# Shaping a minibinder interface, side chain by side chain

The target is a lactoylglutathione lyase family protein from Methanolobus: MATFVHIDIPTDNLERSKKFYSELFGWTFEKPFPDMEYYIFATKDLEGNEGIAGGMGNREEPGQSVTNFIEVPSLDEYIKKIKAAGGKVSEPMPVPGMGYLSMCEDTEGNGFGIWEGNPDAK

The starting design is an 88-residue minibinder: SVLERQLMTGLKFAFYAIYGGYKKDLKETDNADDILSEKEKKKVKKELLKKYKKYKKEFLEYALENHGDNKRARKFVKKYNKLVDAMQ

Folding the sequences together gives this model.
């Protein structure tokens, strides 16, 4: 069974979106670099345990919506499975020391990502 | 293509993964009081910084080699490289 590990939320105004989510839901935000228009956010569940985290950055295209990332045990295996199920999948993008990712579309045209954590990624 | 429409989202996730890994390893180092002295923590943190700067450099090289014809990707890579080189 595979589930979400990251949620990318596009915004047209970073500070407005940060205020909205932090004040309503108590999300916490970190700006890794002052000059980068990108926030990393953390959530907690109702018991106070770590929830799903994500990133918030400028909308890259009109109509860009939330993009979910699903962690899978094998990227190569799931690339084949997604294609066979009628989805679309990019070639893997290596993230050195961390893993591999692919960008996907489901049968409905919704964009999402898949991720394989792998400390040996090059 | 699928990646072309979502390229910037993918690049941002890769950044998240590298930066998040670094922050996690730093936190684990700080919490290792029963194993590491303060001097040893400082040494480990210095090696972590070196390790994650290397990961960042390798990712930026990949991104330029494979997506360097995309203007937004080039701008992201150049800005990110400057910012991560300033990491402390």
């Amino acid at each position: 069974m595979a589930t979400f590990v990251h949620i990318d939320i596009p915004t047209d105004n970073l500070e407005r979106s940060k205020k909205f989510y932090s004040e309503l839901f108590g999300w916490t935000f970190e700006k890794p670099f002052p000059d980068m228009e990108y926030y990393i956010f953390a959530t907690k569940d109702l018991e106070g345990n770590e929830g799903i985290a994500g990133g918030m950055g400028n909308r890259e295209e009109p109509g860009q919506s939330v993009t979910n990332f699903i962690e899978v045990p094998s990227l190569d295996e799931y690339i084949k499975k997604i294609k066979a199920a009628g989805g679309k999948v990019s070639e893997p993008m290596p993230v050195p020391g961390m893993g591999y990712l692919s960008m996907c579309e489901d049968t409905e045209g919704n964009g999402f990502g898949i991720w394989e954590g792998n400390p040996d990624a090059k | 293509s699928v990646l072309e429409r979502q390229l910037m989202t993918g690049l941002k996730f890769a950044f998240y993964a590298i930066y998040g890994g670094y922050k996690k390893d730093l936190k684990e180092t700080d919490n290792a009081d029963d194993i590491l002295s303060e001097k040893e923590k400082k040494k480990v943190k210095k090696e972590l910084l070196k390790k994650y700067k290397k990961y960042k450099k390798e990712f930026l090289e990949y991104a330029l080699e494979n997506h360097g014809d995309n203007k937004r990707a080039r701008k992201f890579v150049k800005k990110y490289n400057k910012l991560v080189d300033a990491m402390q």

The site spans several target strands and their adjoining loops. The binder's first helix lies across target His6, Phe69, Leu101 and Trp115, with acidic residues nearby. Its second helix covers the target's Met93 to Gly97 stretch, and its third reaches target Phe33, Met36 and Glu60.

All structures and binding outcomes here are computed predictions, with no measurements behind them. Each candidate adds mutations to the best binder so far, called the reference, and is compared with it.

## 1. What does Gln6→Glu + His67→Asn do?

The modelled interface deteriorates. Binder Gln6 hydrogen-bonds to the backbone of target Cys104, whereas Glu6 bonds to target Thr67. Asn67 gives up a faint contact with target Met93. Glutamate lacks glutamine's hydrogen-bond donor, which may explain the setback, though the two mutations are not tested separately.

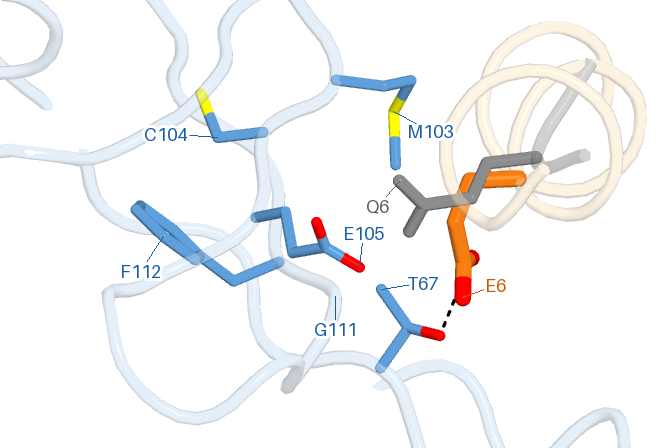
Gln6→Glu, with the old side chain gray, the new one orange, and target residues including Thr67, Met103 and Cys104 blue. In every panel, a dashed line is a polar contact in that particular model; a bond that most other predictions lack is treated as absent in the text.

## 2. How does Phe15→Met + Tyr62→Met fare?

It scores about level with the reference, which stays. Binder Phe15 touches target Pro32, Phe33, Met36 and Tyr38, while Met15 only grazes Phe33. In the second helix, Met62 keeps target Pro94 and trades Met93 for Pro96. Neither ring appears essential, perhaps because other binder residues pick up contacts nearby.

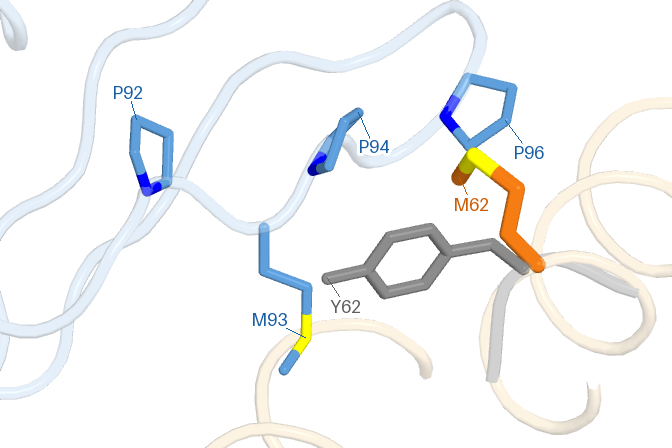
Tyr62→Met beside target Met93, Pro94 and Pro96.

## 3. What about Phe15→Ser + Tyr62→Trp?

The prediction hardly moves, and neither mutation is kept. Binder Ser15 has no lasting contact with the target, while Trp62 rests against target Met93 and Pro94 as tyrosine does. Unless the larger ring masks a loss, Phe15 contributes less than its broad contact suggests.

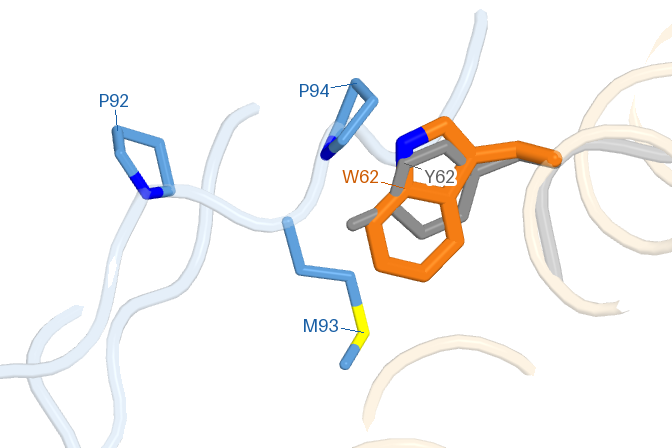
Tyr62→Trp with target Pro92, Met93 and Pro94.

## 4. What follows from Tyr16→Phe + Tyr19→Trp?

The modelled interface improves, and this candidate becomes the reference. Binder Tyr16 lies against target His6 and Ile40. Phe16 keeps Ile40 but leaves His6 for target Pro32, Phe33, Met36 and Tyr38. One helical turn along, Trp19 retains contact with target Glu30, Pro32 and Ile40, without tyrosine's hydrogen bond to Glu30.

Both mutations remove a hydroxyl beside a largely hydrophobic patch. Burying a hydroxyl carries a cost, so these rings may suit the patch better, but the credit belongs to the pair.

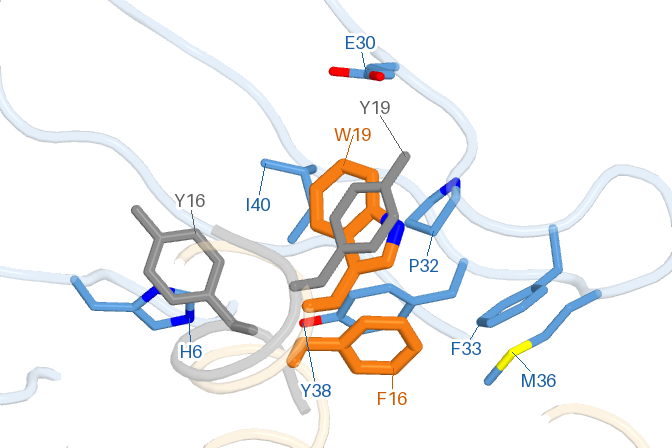
Tyr16→Phe + Tyr19→Trp among target His6, Glu30, Pro32, Phe33, Met36, Tyr38 and Ile40.

## 5. How does Phe13→Trp + Tyr55→Trp compare?

It scores below the reference. Binder Trp13 meets the same target residues as Phe13: His6, Phe69, Leu101 and Trp115. Likewise, Trp55 stays on target Pro96 and Gly97. The contacts don't explain the decline, although a bulkier ring could fit less comfortably in either place.

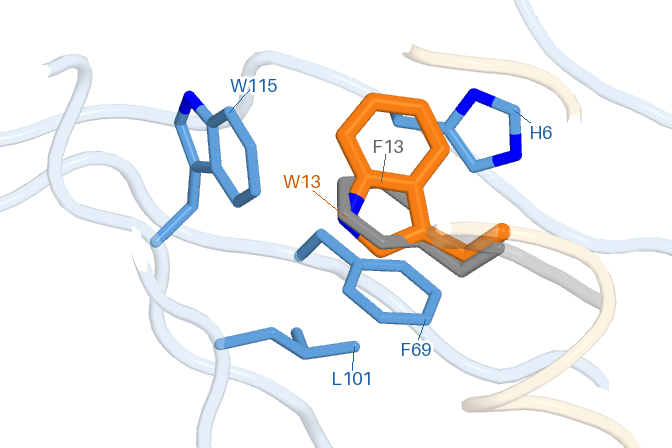
Phe13→Trp against target His6, Phe69, Leu101 and Trp115.

## 6. What happens with Phe13→Gly + Phe59→Val?

The modelled interface deteriorates sharply. Binder Gly13 loses target Phe69 and Trp115 and only skims His6 and Leu101. Val59 touches target Val95 in place of Met93 and Pro96, and binder Phe16 slips away from target Pro32 and Tyr38. Removing both rings probably leaves hydrophobic space unfilled, and glycine's flexibility may also weaken the first helix.

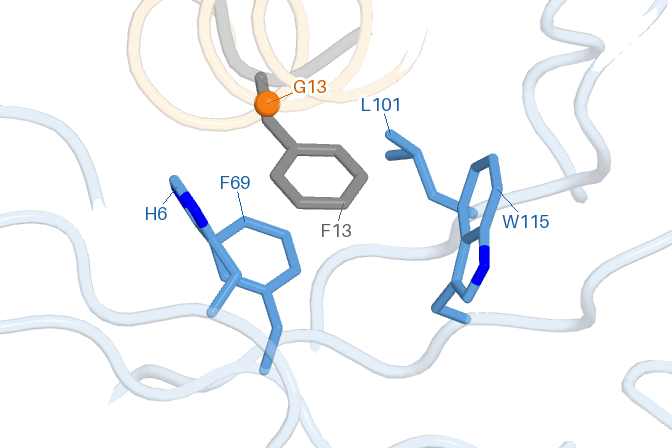
Phe13→Gly with target His6, Phe69, Leu101 and Trp115.

## 7. Where does Arg5→Ala + Leu83→Met land?

It lands roughly even with the reference and is not adopted. Binder Ala5 cannot make arginine's salt bridge to target Glu105, but it also removes a positive charge close to target Lys88, so the effects may offset each other. In the third helix, Met83 takes over leucine's contacts with target Phe33 and Met36.

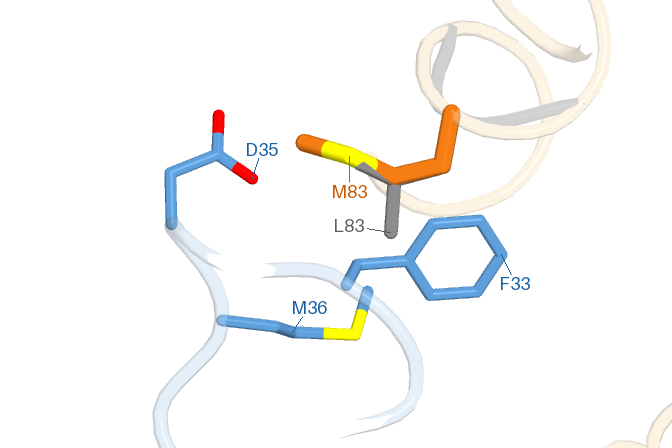
Leu83→Met near target Phe33, Asp35 and Met36.

## 8. What does Ala63→Val + Leu83→Ala change?

Predicted binding is much the same, so the reference stands. Binder position 63 makes no persistent target contact with either side chain. Ala83 still reaches target Phe33 and Met36, suggesting that this end of the helix lies close enough for a methyl group to serve.

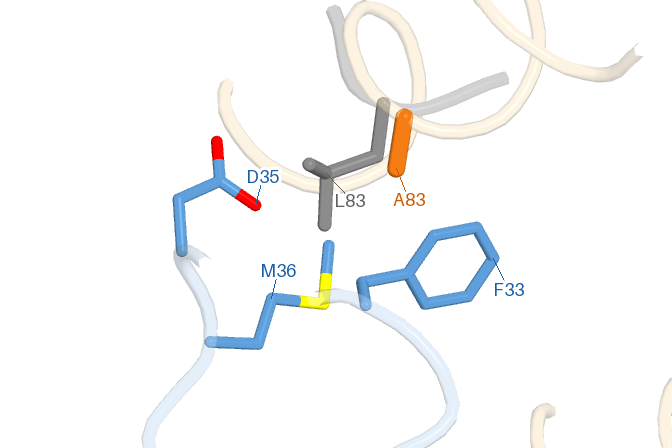
Leu83→Ala beside target Phe33, Asp35 and Met36.

## 9. How does Gly21→Asn + Arg72→Lys turn out?

The pair is predicted to destabilize the complex. Binder Asn21 settles against target Met98, which glycine only brushes, while binder Ile18 loses its contact there. Lys72 preserves arginine's hydrogen bond to the target Glu60 backbone and its salt bridge to Glu61, with less packing. A polar amide displacing a hydrophobic partner from methionine is one possible cause.

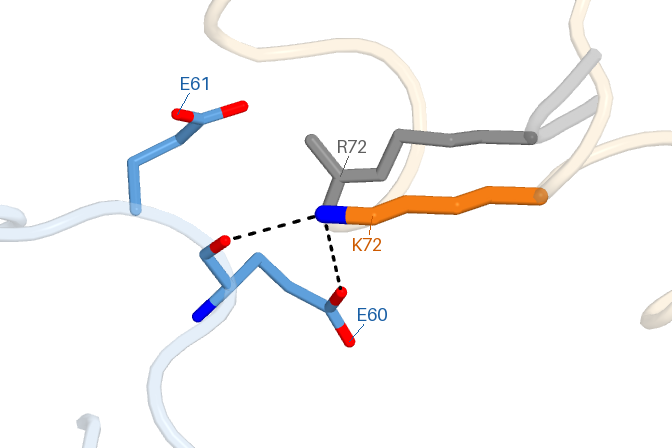
Arg72→Lys next to target Glu60 and Glu61.

## 10. What comes of Phe16→Tyr + Glu58→Asp?

The modelled interface holds steady, and the reference is retained. With its hydroxyl restored, binder residue 16 loses target Met36 but keeps Pro32, Phe33, Tyr38 and Ile40. The shorter Asp58 still touches target Pro96. This hints that Trp19 matters more to the gain in candidate 4, though the accompanying mutation prevents a clean test.

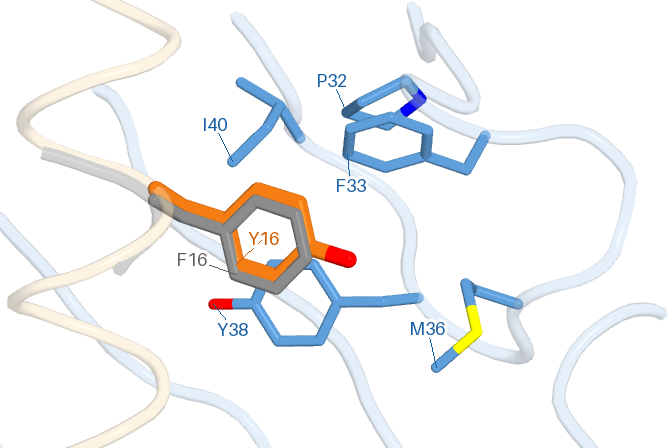
Phe16→Tyr among target Pro32, Phe33, Met36, Tyr38 and Ile40.

## 11. What is the effect of Lys12→Tyr + Phe59→Tyr?

This candidate scores below the reference. Binder Tyr12 keeps target Tyr38 and adds Met36, but forfeits lysine's salt bridge to target Glu60. Tyr59 retains target Met93 and Pro96 while bringing a hydroxyl to that nonpolar surface. Either a rigid ring at position 12 or the added polarity at 59 could be responsible.

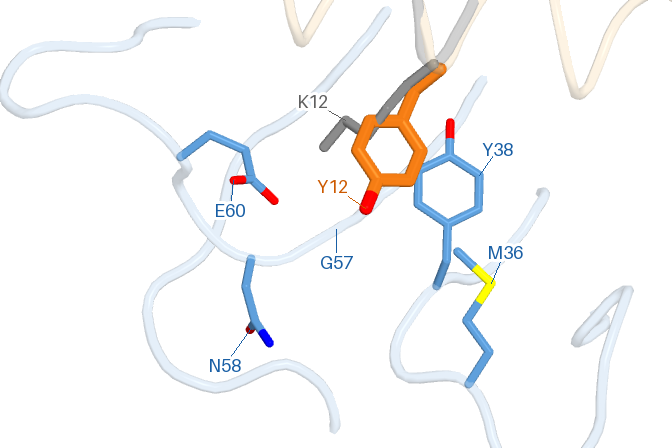
Lys12→Tyr with target Met36, Tyr38 and Glu60.

## 12. How does Ala14→Lys + Ala17→Leu perform?

It is predicted to destabilize the complex severely. Binder Ala14 touches only target Val95, whereas Lys14 also extends to Met93 and Leu101. Leu17 presses against target Val95 and Trp115, where alanine just grazes Met98 and Trp115. Meanwhile, binder Phe16 and Trp19 lose some target contacts. A charge among hydrophobic residues is plausibly costly, and the combined bulk may shift the helix.

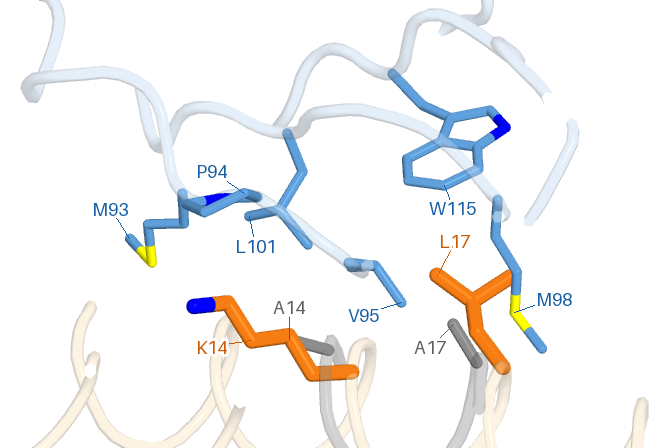
Ala14→Lys + Ala17→Leu facing target Met93, Val95, Met98, Leu101 and Trp115.

## 13. What about Lys12→Arg + Arg72→His?

The result is a near tie, leaving the reference in place. Binder Arg12 switches the salt bridge from target Glu60 to Asp8 and hydrogen-bonds to the backbone of target Asn58. His72 keeps the bond to the target Glu60 backbone but loses the bridge to Glu61. These polar partners seem exchangeable at little net cost.

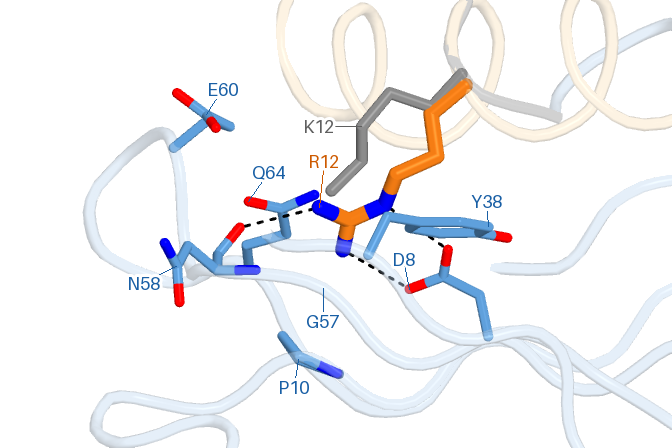
Lys12→Arg near target Asp8, Tyr38, Asn58 and Glu60.

## 14. Where does Lys12→Gln + Tyr62→Trp leave things?

It scores on a par with the reference and is set aside. Binder Gln12 stays against target Tyr38 without the salt bridge to Glu60, and Trp62 again covers target Met93 and Pro94. A positive charge at position 12 therefore looks optional, so the lost bridge alone is unlikely to explain candidate 11.

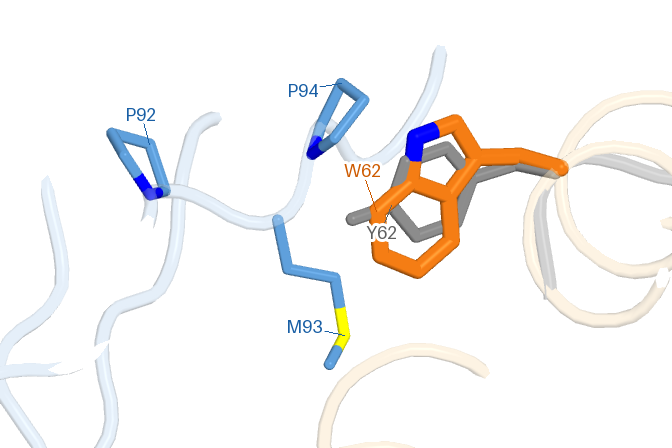
Tyr62→Trp alongside target Pro92, Met93 and Pro94.

## 15. What does Met8→His + Lys56→Tyr do?

The modelled interface is about as good as before, and the reference remains. Binder His8 lies against target Glu60 as methionine does, while Tyr56 loses lysine's glancing contact with target Phe33. Binder Lys12 swaps target Glu60 for Asp8, another sign that either acid can serve.

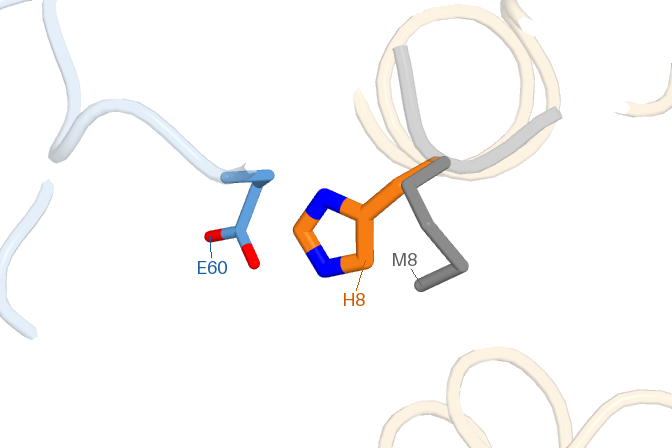
Met8→His beside target Glu60.

## 16. How does Lys56→Met + Arg72→Lys fare?

It scores above the reference and replaces it. Binder Met56 makes no sustained target contact, where lysine brushes target Phe33. Lys72 keeps the hydrogen bond to the target Glu60 backbone but lets go of Glu61, and binder Met87 regains target Phe33.

These contacts offer little explanation, and Met56 may act indirectly through the binder's own packing. Arg72→Lys also appears in the lower-scoring candidate 9, so it cannot be assumed helpful by itself.

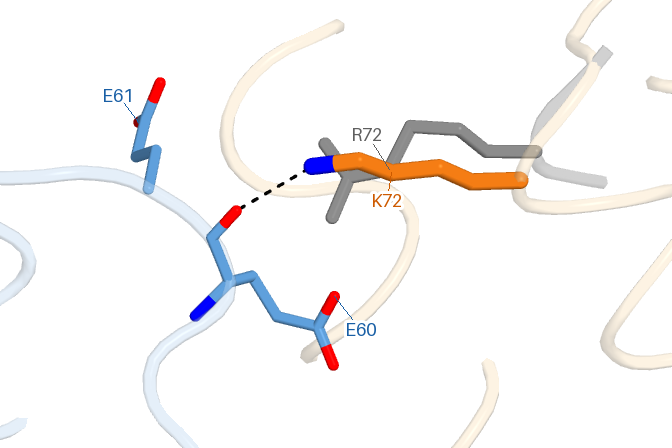
Arg72→Lys with target Glu60 and Glu61.

## 17. What happens with Lys12→Arg + Ala17→Glu?

Predicted binding is essentially unchanged, and neither mutation carries forward. Binder Arg12 keeps the salt bridge to target Glu60, adds one to Asp8 and bonds to the backbone of Asn58. Glu17 meets target Trp115 more fully than alanine does. The extra interactions may merely repay the cost of stripping water from charged groups.

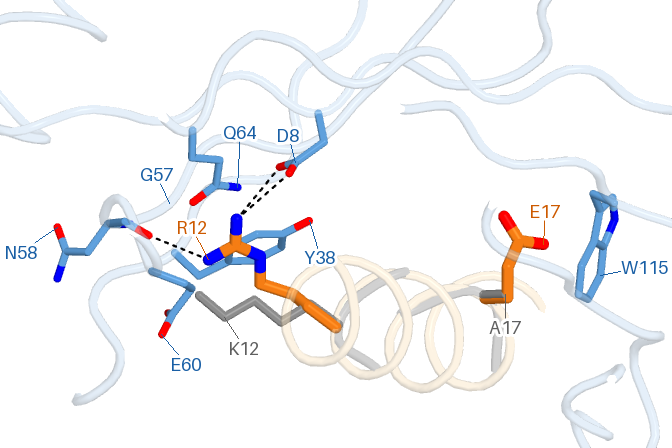
Lys12→Arg + Ala17→Glu with target Asp8, Tyr38, Asn58, Glu60 and Trp115.

## 18. How does Leu3→Ile + Ala17→Ser compare?

It roughly matches the reference, which is kept. Binder Ile3 retains target Val89, Ser90 and Met103 and adds Lys88 and Cys104, while Ser17, like alanine, only skims the target. Binder Val2 loses target Lys88, and binder Arg5 its bridge to target Glu105, so the helix tip seems to redistribute its contacts without a net gain.

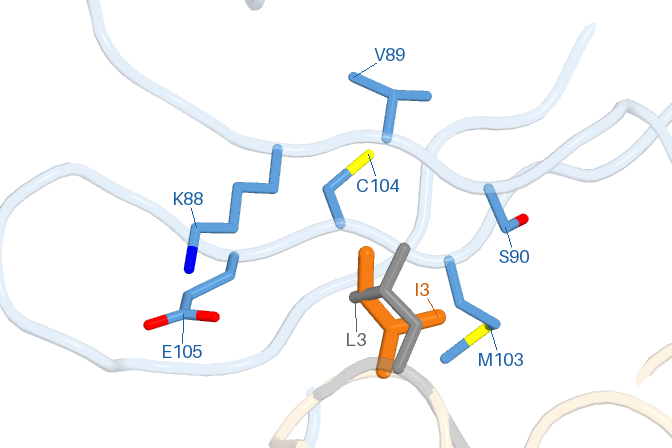
Leu3→Ile among target Lys88, Val89, Ser90, Met103 and Cys104.

## What this target wants from a binder

The best design overall is candidate 16, which scores above the start and carries Tyr16→Phe + Tyr19→Trp + Lys56→Met + Arg72→Lys: SVLERQLMTGLKFAFFAIWGGYKKDLKETDNADDILSEKEKKKVKKELLKKYKKYMKEFLEYALENHGDNKKARKFVKKYNKLVDAMQ

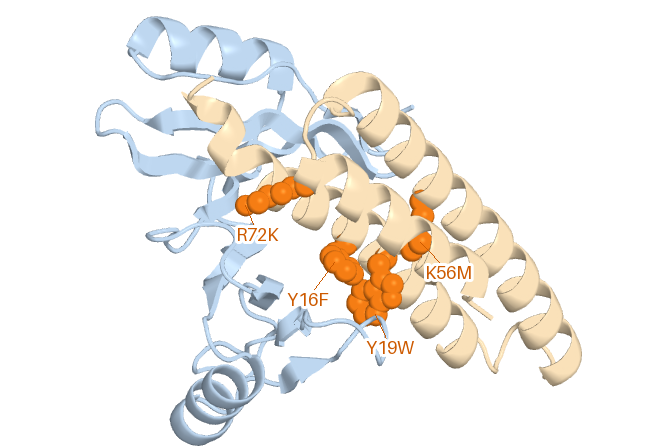
The whole final complex, with the target pale blue, the binder pale orange and the side chains that differ from the start as orange spheres.

The predictions favor a first helix with well-fitted aromatic rings. Binder Phe13 sits against target His6, Phe69, Leu101 and Trp115, while Phe16 (or tyrosine) and Trp19 cover the patch around target Pro32. Small Ala14 and nonpolar Phe59 suit the hydrophobic stretch from target Met93 to Pro96.

Around this core, the favored binder uses Gln6 and Lys72 to hydrogen-bond to the target backbone, with Lys72 supported only in combination with Met56. Position 12 accepts lysine, arginine or glutamine, all flexible and polar. Binder positions 3, 5, 8, 15, 62 and 83 tolerate the substitutions tried, and individual salt bridges appear to matter little.

The changes to avoid are inferred from paired mutations. The largest predicted losses come from stripping the rings at binder positions 13 and 59, and from putting lysine at 14 alongside leucine at 17. Candidates with glutamate at 6, tryptophans at 13 and 55, tyrosines at 12 and 59, or asparagine at 21 also fall behind. Overall, the predictions favor preserving the fit of the hydrophobic core over adding charged contacts around it.